The starting design is a 63-residue minibinder of three helices, which sits against a bacterial CENP-V/GFA domain-containing protein at a site made largely of loops.

Target sequence: MRVTGACQCGEIRYQAEVDPQAVGICHCTDCQRLTGSAYRVTVAALSGQFQLLTGEAKSYRKMGDSGRPSHQFFCGHCGSPMWRESADGEIGLRLGCIDQRRALAPTHQSFGKSALPFVFALQQLPENRDN

Starting binder: NIDLEALSPEELVEAWIQMLEENGMPDEAEQYREYFADFSEEQIEKAVAKNGNIWRAQIRYYQ

In silico complex, binder last:
């Protein structure tokens, strides 16, 4: 599946081919901190099928539990977390920056014991009707 | 209401793609028609095993 993505300010844009059957949720505390959200959603790009079109992302190097580095890419202007690059060069796109994100559903999740309980009860929340 | 649990894997994929088209995602729906066009029955079953519950939930949301 072909997708396009951008950060909030629009300075960074990319295109990619993704595997729509490889959409993962991670509930670990690192993912919560790195995204500033209850969980991280990552869409796997097909190997060699990621192209930065405009702009330049900043990166944060994080050592994984395996001892291998992971690079977290984000917009230096607006702060949008955009993609991860693994040590072997594989790209994981942050769902929130993908223009086609409404058509991409999670296919699996990693719970860790750190999943926030409210995530499993969102439909029970009262809806604000003031728009 | 359609019984989404009674659909075959292929029928569920078609219903889900139709939901995308009817709800403002026609380009994405066309891409998924092309994506699944060459899938075997076994490959469709595997895709539904991964996504089928989420697809049913999305279809129900728009009904």
């Amino acid at each position: 599946m072909r997708v396009t993505g951008a950060c909030q300010c629009g300075e960074i844009r990319y295109q990619a081919e993704v595997d729509p059957q490889a959409v993962g949720i991670c509930h670990c505390t690192d993912c919560q901190r790195l995204t500033g959200s209850a969980y991280r959603v990552t869409v796997a790009a097909l190997s060699g099928q990621f192209q930065l079109l405009t702009g330049e992302a900043k990166s944060y190097r994080k050592m994984g539990d395996s001892g291998r580095p992971s690079h977290q890419f984000f917009c230096g202007h607006c702060g949008s977390p955009m993609w991860r690059e693994s040590a072997d060069g594989e790209i994981g796109l942050r769902l929130g920056c993908i223009d086609q994100r409404r058509a991409l559903a999670p296919t699996h999740q990693s719970f860790g014991k750190s999943a926030l309980p409210f995530v499993f009860a969102l439909q029970q929340l009262p809806e604000n009707r003031d728009n | 209401n359609i019984d989404l649990e009674a659909l075959s894997p292929e029928e569920l994929v078609e219903a889900w793609i139709q939901m995308l088209e009817e709800n403002g995602m026609p380009d994405e729906a066309e891409q998924y028609r092309e994506y699944f066009a060459d899938f075997s029955e076994e490959q469709i079953e595997k895709a539904v095993a991964k996504n089928g519950n989420i697809w049913r939930a999305q279809i129900r949301y728009y009904q």

Target Ala103 lies at the heart of the site. The binder surrounds it with Leu20, Met25, Glu28 and Tyr32, the last of which hydrogen-bonds to its backbone. The binder's second helix also covers target Met1 and Pro20, while its third reaches target Ala105 and Thr107.

All structures and binding changes here come from computational prediction, and none has been measured. Each mutant is compared with its parent, the best design so far. Residues belong to the binder unless marked as the target's.

The first mutant combines M25E, Q43D and A47F, and binding is expected to fall sharply. Met25, in the loop after the first helix, rests against target Arg102 and Ala103, whereas the other two positions make little or no contact. The mutant cannot be placed reliably on the target. A charge beside alanine's methyl group may be costly, though that change is not tested alone. The parent stays.

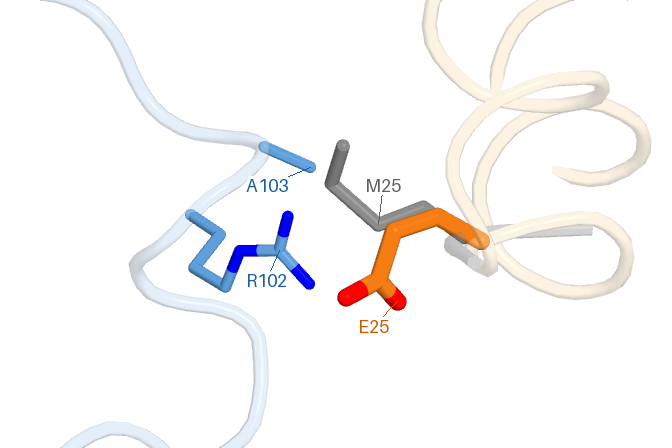
M25E laid onto the parent's pose by target Arg102 and Ala103, with the old side chain gray, the new one orange and target residues blue. Only one of the repeated predictions is pictured each time, with dashes for its possible hydrogen bonds; the discussion ignores those that don't recur across predictions.

With Q43K, N51L and Y61F, the target is predicted to be held more tightly. On the third helix, Asn51 only grazes the target, but Leu51 settles against target Thr107, whose methyl group plausibly suits a nonpolar neighbor. Lys43 makes no lasting contact and Phe61 just brushes target Arg129. Leucine is the likeliest contributor, and all three mutations carry forward.

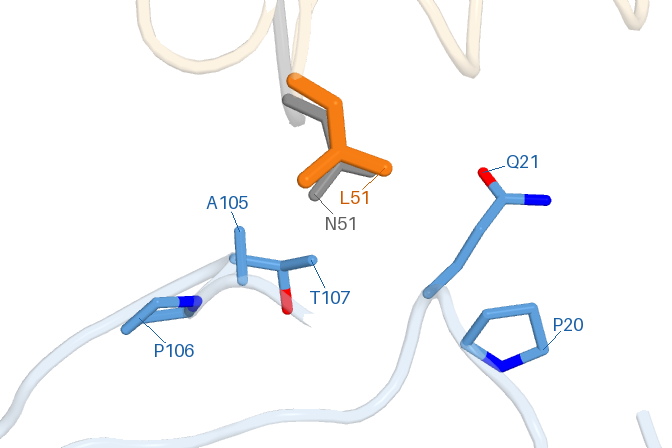
N51L beside target Gln21, Ala105, Pro106 and Thr107.

When Y32H, L51E and F61M enter this new parent, predicted binding declines steeply. No dependable pose emerges. Histidine may be too short to reproduce Tyr32's hydrogen bond to target Ala103, and glutamate puts a charge where leucine met target Thr107. Either could matter, and the set is dropped.

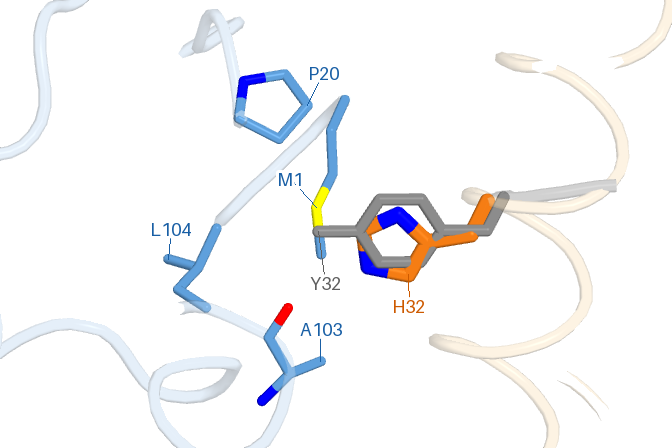
Y32H overlaid on the parent's pose near target Met1, Pro20 and Ala103.

The E28F substitution greatly reduces modelled affinity. Glu28, on the second helix, lies against target Met1, Gln100 and Ala103. Phenylalanine keeps these neighbors and adds target Val3, but Met25 loses its packing against target Arg102, as does Gln31 against target Arg2. The ring may push nearby residues out of place, so a local gain in contact can mislead. Glu28 stays.

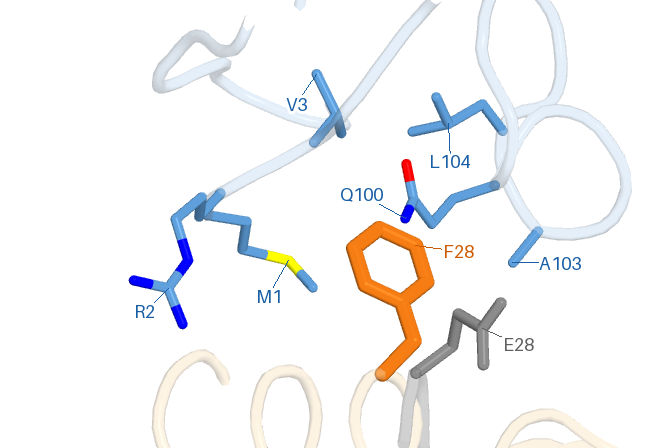
E28F among target Met1, Val3, Gln100 and Ala103.

For the Y32F mutant, binding is expected to decrease. Removing only the hydroxyl leaves the ring against target Met1 and Pro20 but eliminates the hydrogen bond to the backbone of target Ala103. Glu28 also loses touch with target Met1. This clean comparison suggests that the hydroxyl helps anchor the second helix, and tyrosine is retained.

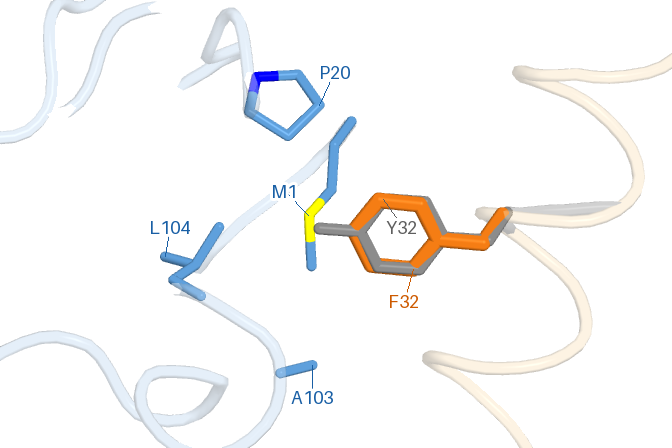
Y32F with target Met1, Pro20, Ala103 and Leu104.

Should L20F and K50E be adopted, the predicted hold on the target weakens. Phe20, on the first helix, still meets target Ala103, while Glu50 gives up lysine's faint contact with target Gln21. Elsewhere, Ile54 comes away from target Ala105. The larger ring might alter how the helices sit, but its effect cannot be separated from the charge reversal. Neither is kept.

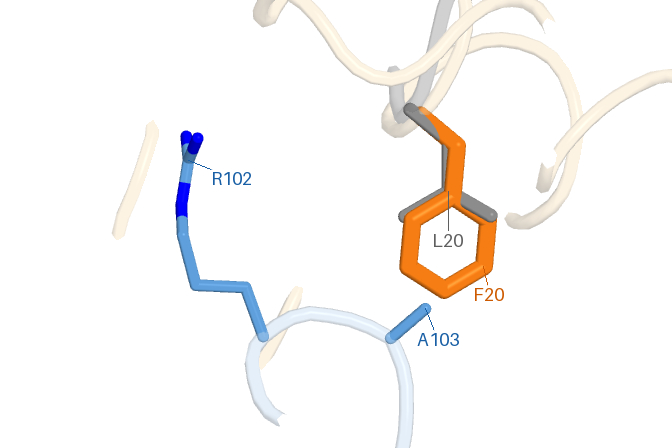
L20F next to target Arg102 and Ala103.

Introducing E30Q and Q58M improves computed binding. Position 30 has no stable target contact in either form. On the third helix, Gln58 only skims the target loop, whereas Met58 lies against target Ala105. A flexible, nonpolar side chain probably covers that methyl group better, although the charge removed at position 30 could also contribute. Both join the parent.

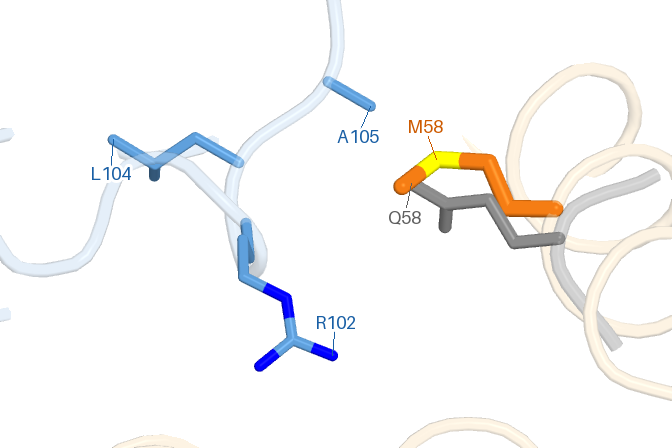
Q58M beside target Arg102, Leu104 and Ala105.

Together, E5D, E42K and I54A enhance predicted affinity. Positions 5 and 42 lie outside the interface. Ile54 presses on target Ala105, while the smaller Ala54 makes only glancing contact with target Ala105 and Pro106. The contacts do not explain the gain, though less bulk might let the third helix sit more comfortably. This mutant becomes the parent.

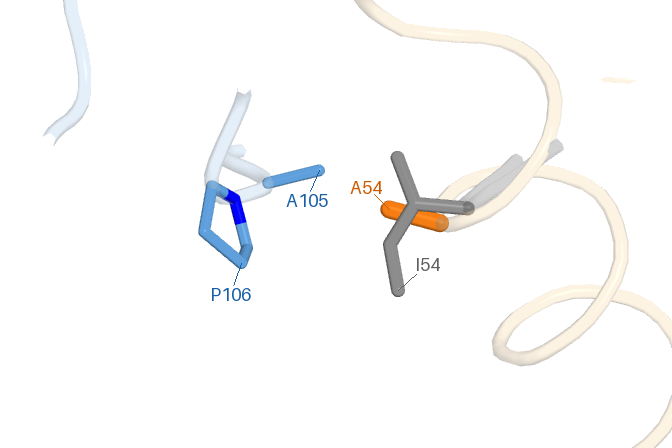
I54A facing target Ala105 and Pro106.

With L51R alone, binding is expected to drop far below the parent's. Arginine keeps the contact with target Thr107, reaches target Gln21 and hydrogen-bonds to the backbone of target Pro20. Tyr35 gains packing against target Gln21, but Ala47 loses it, and Tyr62 loses its hydrogen bond to target Arg102. Accommodating a long, charged side chain seems to cost more than the new bond returns, so Leu51 remains.

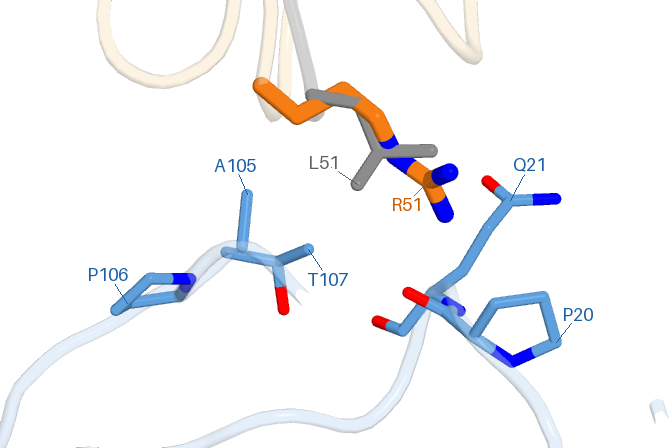
L51R among target Pro20, Gln21 and Thr107.

If Y32R is adopted, the target is predicted to be held much more weakly. Tyrosine fits against target Met1, Pro20 and Ala103 while making its backbone hydrogen bond. With arginine, the binder has no convincing placement. Arginine can donate hydrogen bonds, but its charge and flexibility probably suit this nonpolar patch poorly. The parent is unchanged.

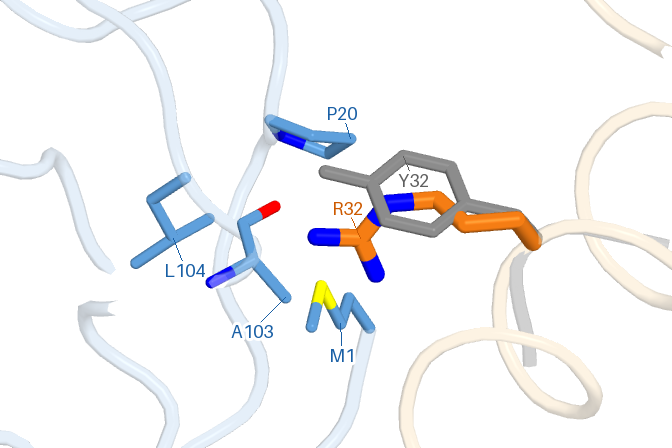
Y32R superimposed on the parent's pose by target Met1, Pro20 and Ala103.

When L20N and W55M are introduced, modelled binding declines. Asn20 scarcely reaches target Ala103, which leucine covered, and position 55 stays marginal to target Ala105. Trp16 and Ala54 gain contacts on the target loop, but Tyr35 loses a hydrogen bond to target Asp19 and Ala47 leaves target Gln21. Poorer nonpolar cover for target Ala103 is a reasonable explanation, and the pair is set aside.

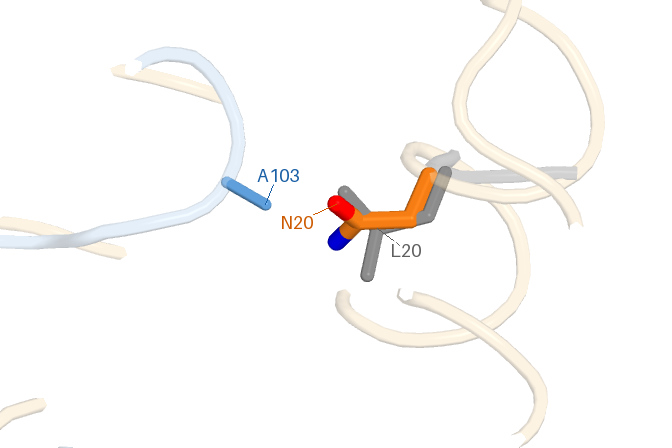
L20N next to target Ala103.

The combination of E28L, L51W and W55D strongly reduces predicted affinity. The binder's position becomes uncertain, so only the old contacts offer clues: Glu28 against target Met1, Gln100 and Ala103, and Leu51 against target Thr107. Both patches change at once, and replacing tryptophan with aspartate might also unsettle the binder's fold. None carries forward.

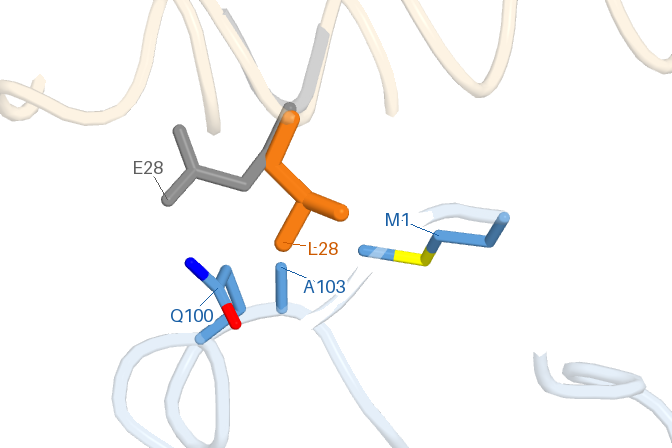
E28L laid onto the parent's pose near target Met1, Gln100 and Ala103.

Once Q31Y, E34N and K50M are made, binding is expected to decrease greatly. Gln31 hydrogen-bonds to the backbone of target Arg2, whereas Tyr31 bonds to that of target Met1 and leans on target Pro20. Met50 preserves contact with target Thr107, and position 34 stays clear. Tyr32, Ala47 and Tyr62 lose contacts with target Met1, Gln21 and Arg102, respectively, perhaps because the new ring shifts the binder. The parent stands.

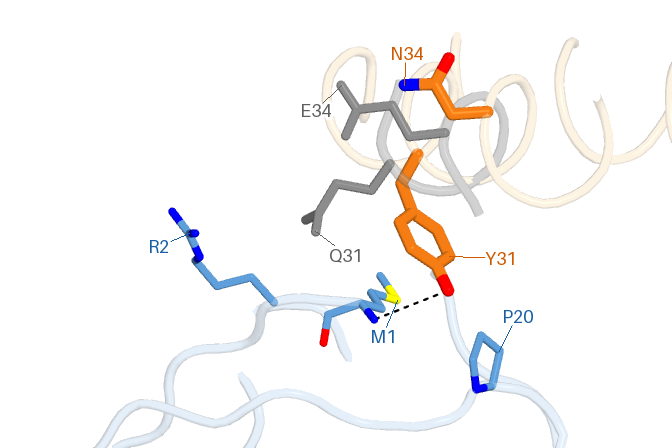
Q31Y and E34N with target Met1, Arg2 and Pro20.

With E28K, K46R and L51Y, the predicted grip on the target is far weaker. No trustworthy pose is found. Lys46 is peripheral, just reaching target Gln21, so suspicion falls more on the reversed charge at position 28 and the bulky ring replacing Leu51 beside target Thr107. All three are discarded.

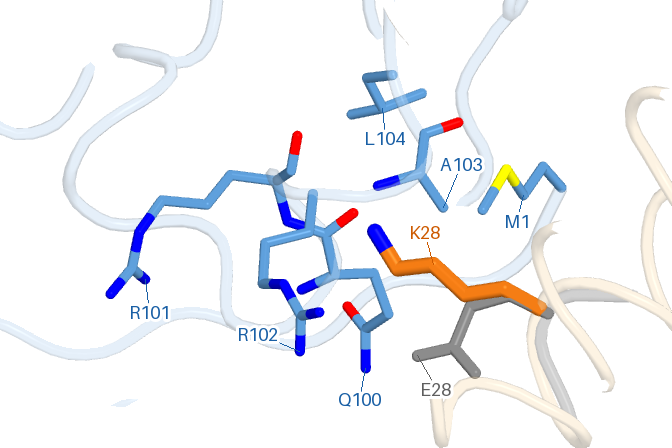
E28K overlaid on the parent's pose among target Met1, Gln100, Arg101, Arg102 and Ala103.

Putting E28Y and M58E into the parent makes computed binding decline sharply. The new contacts are too uncertain to interpret. Tyrosine may crowd position 28 as phenylalanine seems to, while glutamate replaces methionine's nonpolar cover for target Ala105 with a charge. Neither is retained.

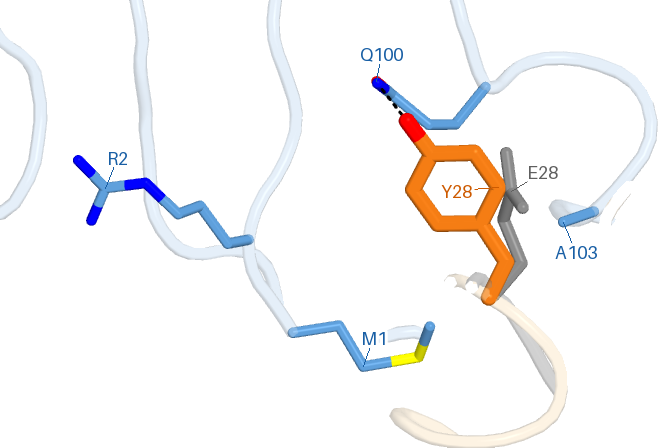
E28Y near target Met1, Arg2, Gln100 and Ala103.

The A54S substitution enhances predicted affinity. Where alanine only brushes target Ala105 and Pro106, serine sits against both and hydrogen-bonds to the backbone of target Pro106. Proline has no backbone NH, but its carbonyl can accept a bond from a hydroxyl. This small addition apparently outweighs the loss of Tyr35's bond to target Asp19, and Ser54 enters the parent.

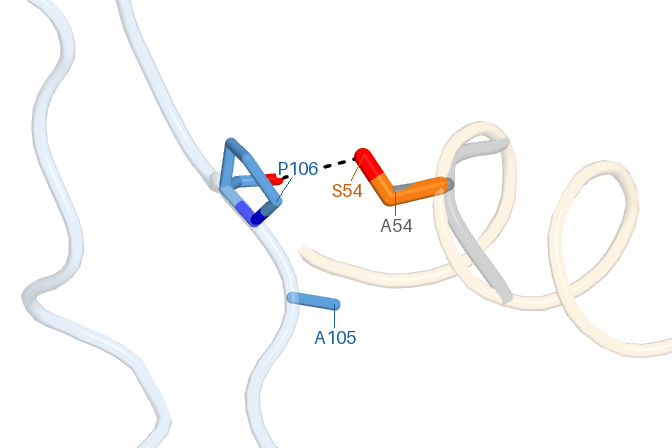
A54S facing target Ala105 and Pro106.

For the mutant carrying Y32F, Y35Q and F39I, binding is expected to fall steeply. Phe32 again lacks the bond to target Ala103. Tyr35 rests on target Pro20 and hydrogen-bonds to target Gln21, but Gln35 hardly reaches either, and loop residue 39 loses its slight contact with target Gln21. Weakening neighboring anchors probably loosens the second helix, and the parent is kept.

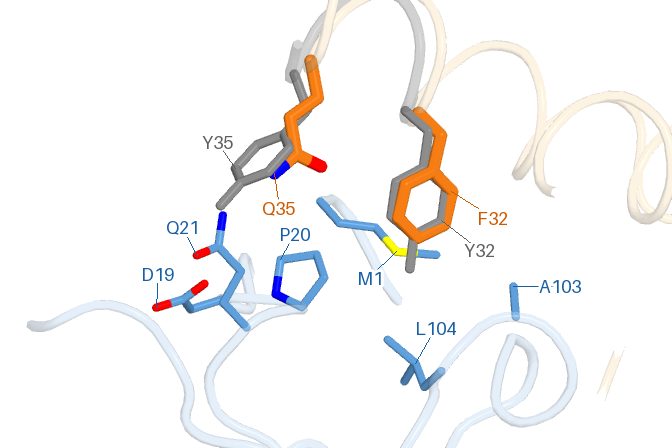
Y32F and Y35Q with target Met1, Pro20, Gln21 and Ala103.

Should M25P and E28L be adopted, the target is predicted to be held far more loosely. Both original residues border target Ala103, and without them the binder finds no well-defined position. Proline may distort the loop by restricting its backbone, while leucine removes glutamate's polar tip. Their effects cannot be separated, and both are rejected.

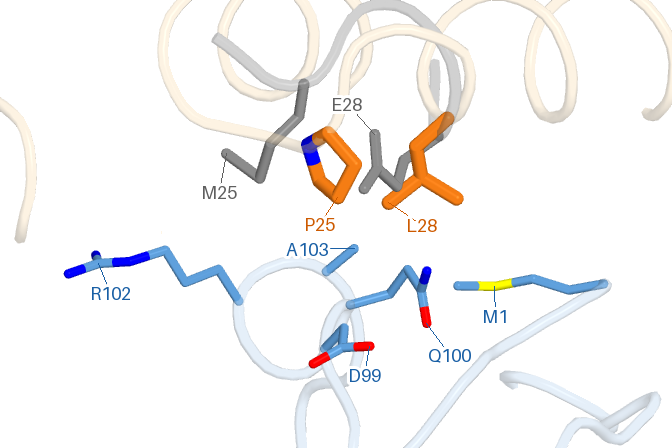
E28L and M25P near target Met1, Gln100, Arg102 and Ala103.

When L51H and M58I are introduced, modelled binding declines greatly. Like arginine, His51 hydrogen-bonds to the backbone of target Pro20 and contacts target Gln21 and Thr107. Ile58 still meets target Ala105, but Ala47 loses its packing against target Gln21, as does Ser54 against target Pro106. The resemblance to L51R points toward histidine as the cause without proving it. The parent stays.

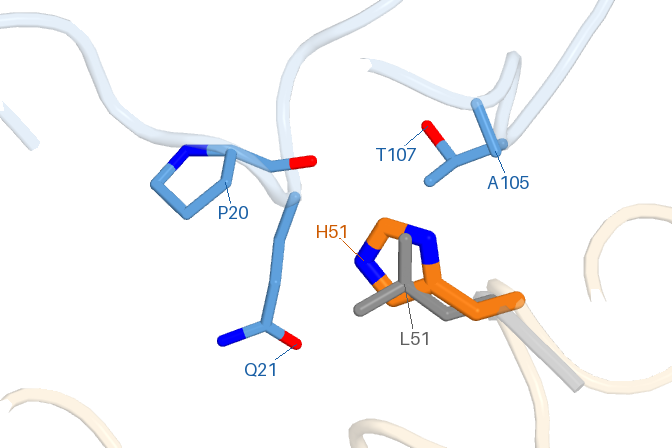
L51H among target Pro20, Gln21, Ala105 and Thr107.

The best design overall is therefore the one produced by A54S. Relative to the start it carries E5D, E30Q, E42K, Q43K, N51L, I54S, Q58M and Y61F. It is predicted to bind far better, with a confidently modelled interface.

Final binder: NIDLDALSPEELVEAWIQMLEENGMPDEAQQYREYFADFSEKKIEKAVAKLGNSWRAMIRFYQ

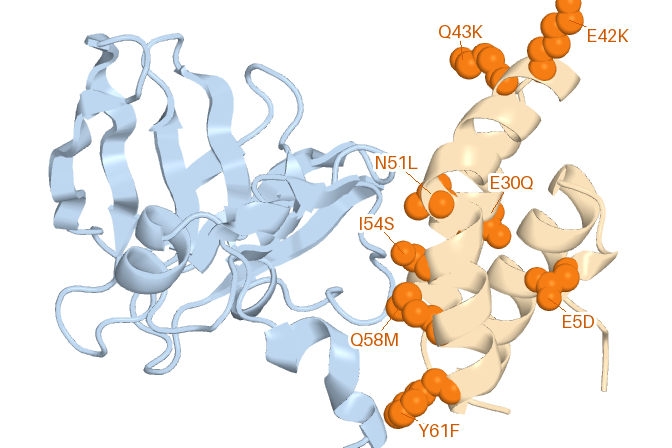
The final complex, with the target pale blue, the binder pale orange and side chains that differ from the start as orange spheres.

The predictions favor a binder that gives this target's small loop residues close nonpolar cover and hydrogen-bonds to its exposed backbone. Trp16, Leu20 and Met25 enclose target Ala103. On the second helix, single mutations support glutamate at 28 and tyrosine at 32, where even losing the hydroxyl is costly. Gln31 and Tyr35 add hydrogen bonds to target Arg2 and Gln21, though the evidence for keeping them comes from combined mutations.

Along the third helix, the favored arrangement is a small hydrogen-bond donor, serine, at 54 beside target Pro106, flanked by moderately sized nonpolar residues: leucine at 51 against target Thr107 and probably methionine at 58 against target Ala105. The predictions argue against rings at 28, charged or aromatic residues at 51, and polar or charged replacements for the nonpolar cover. They also discourage gaining a new contact at the price of dislodging the surrounding interface.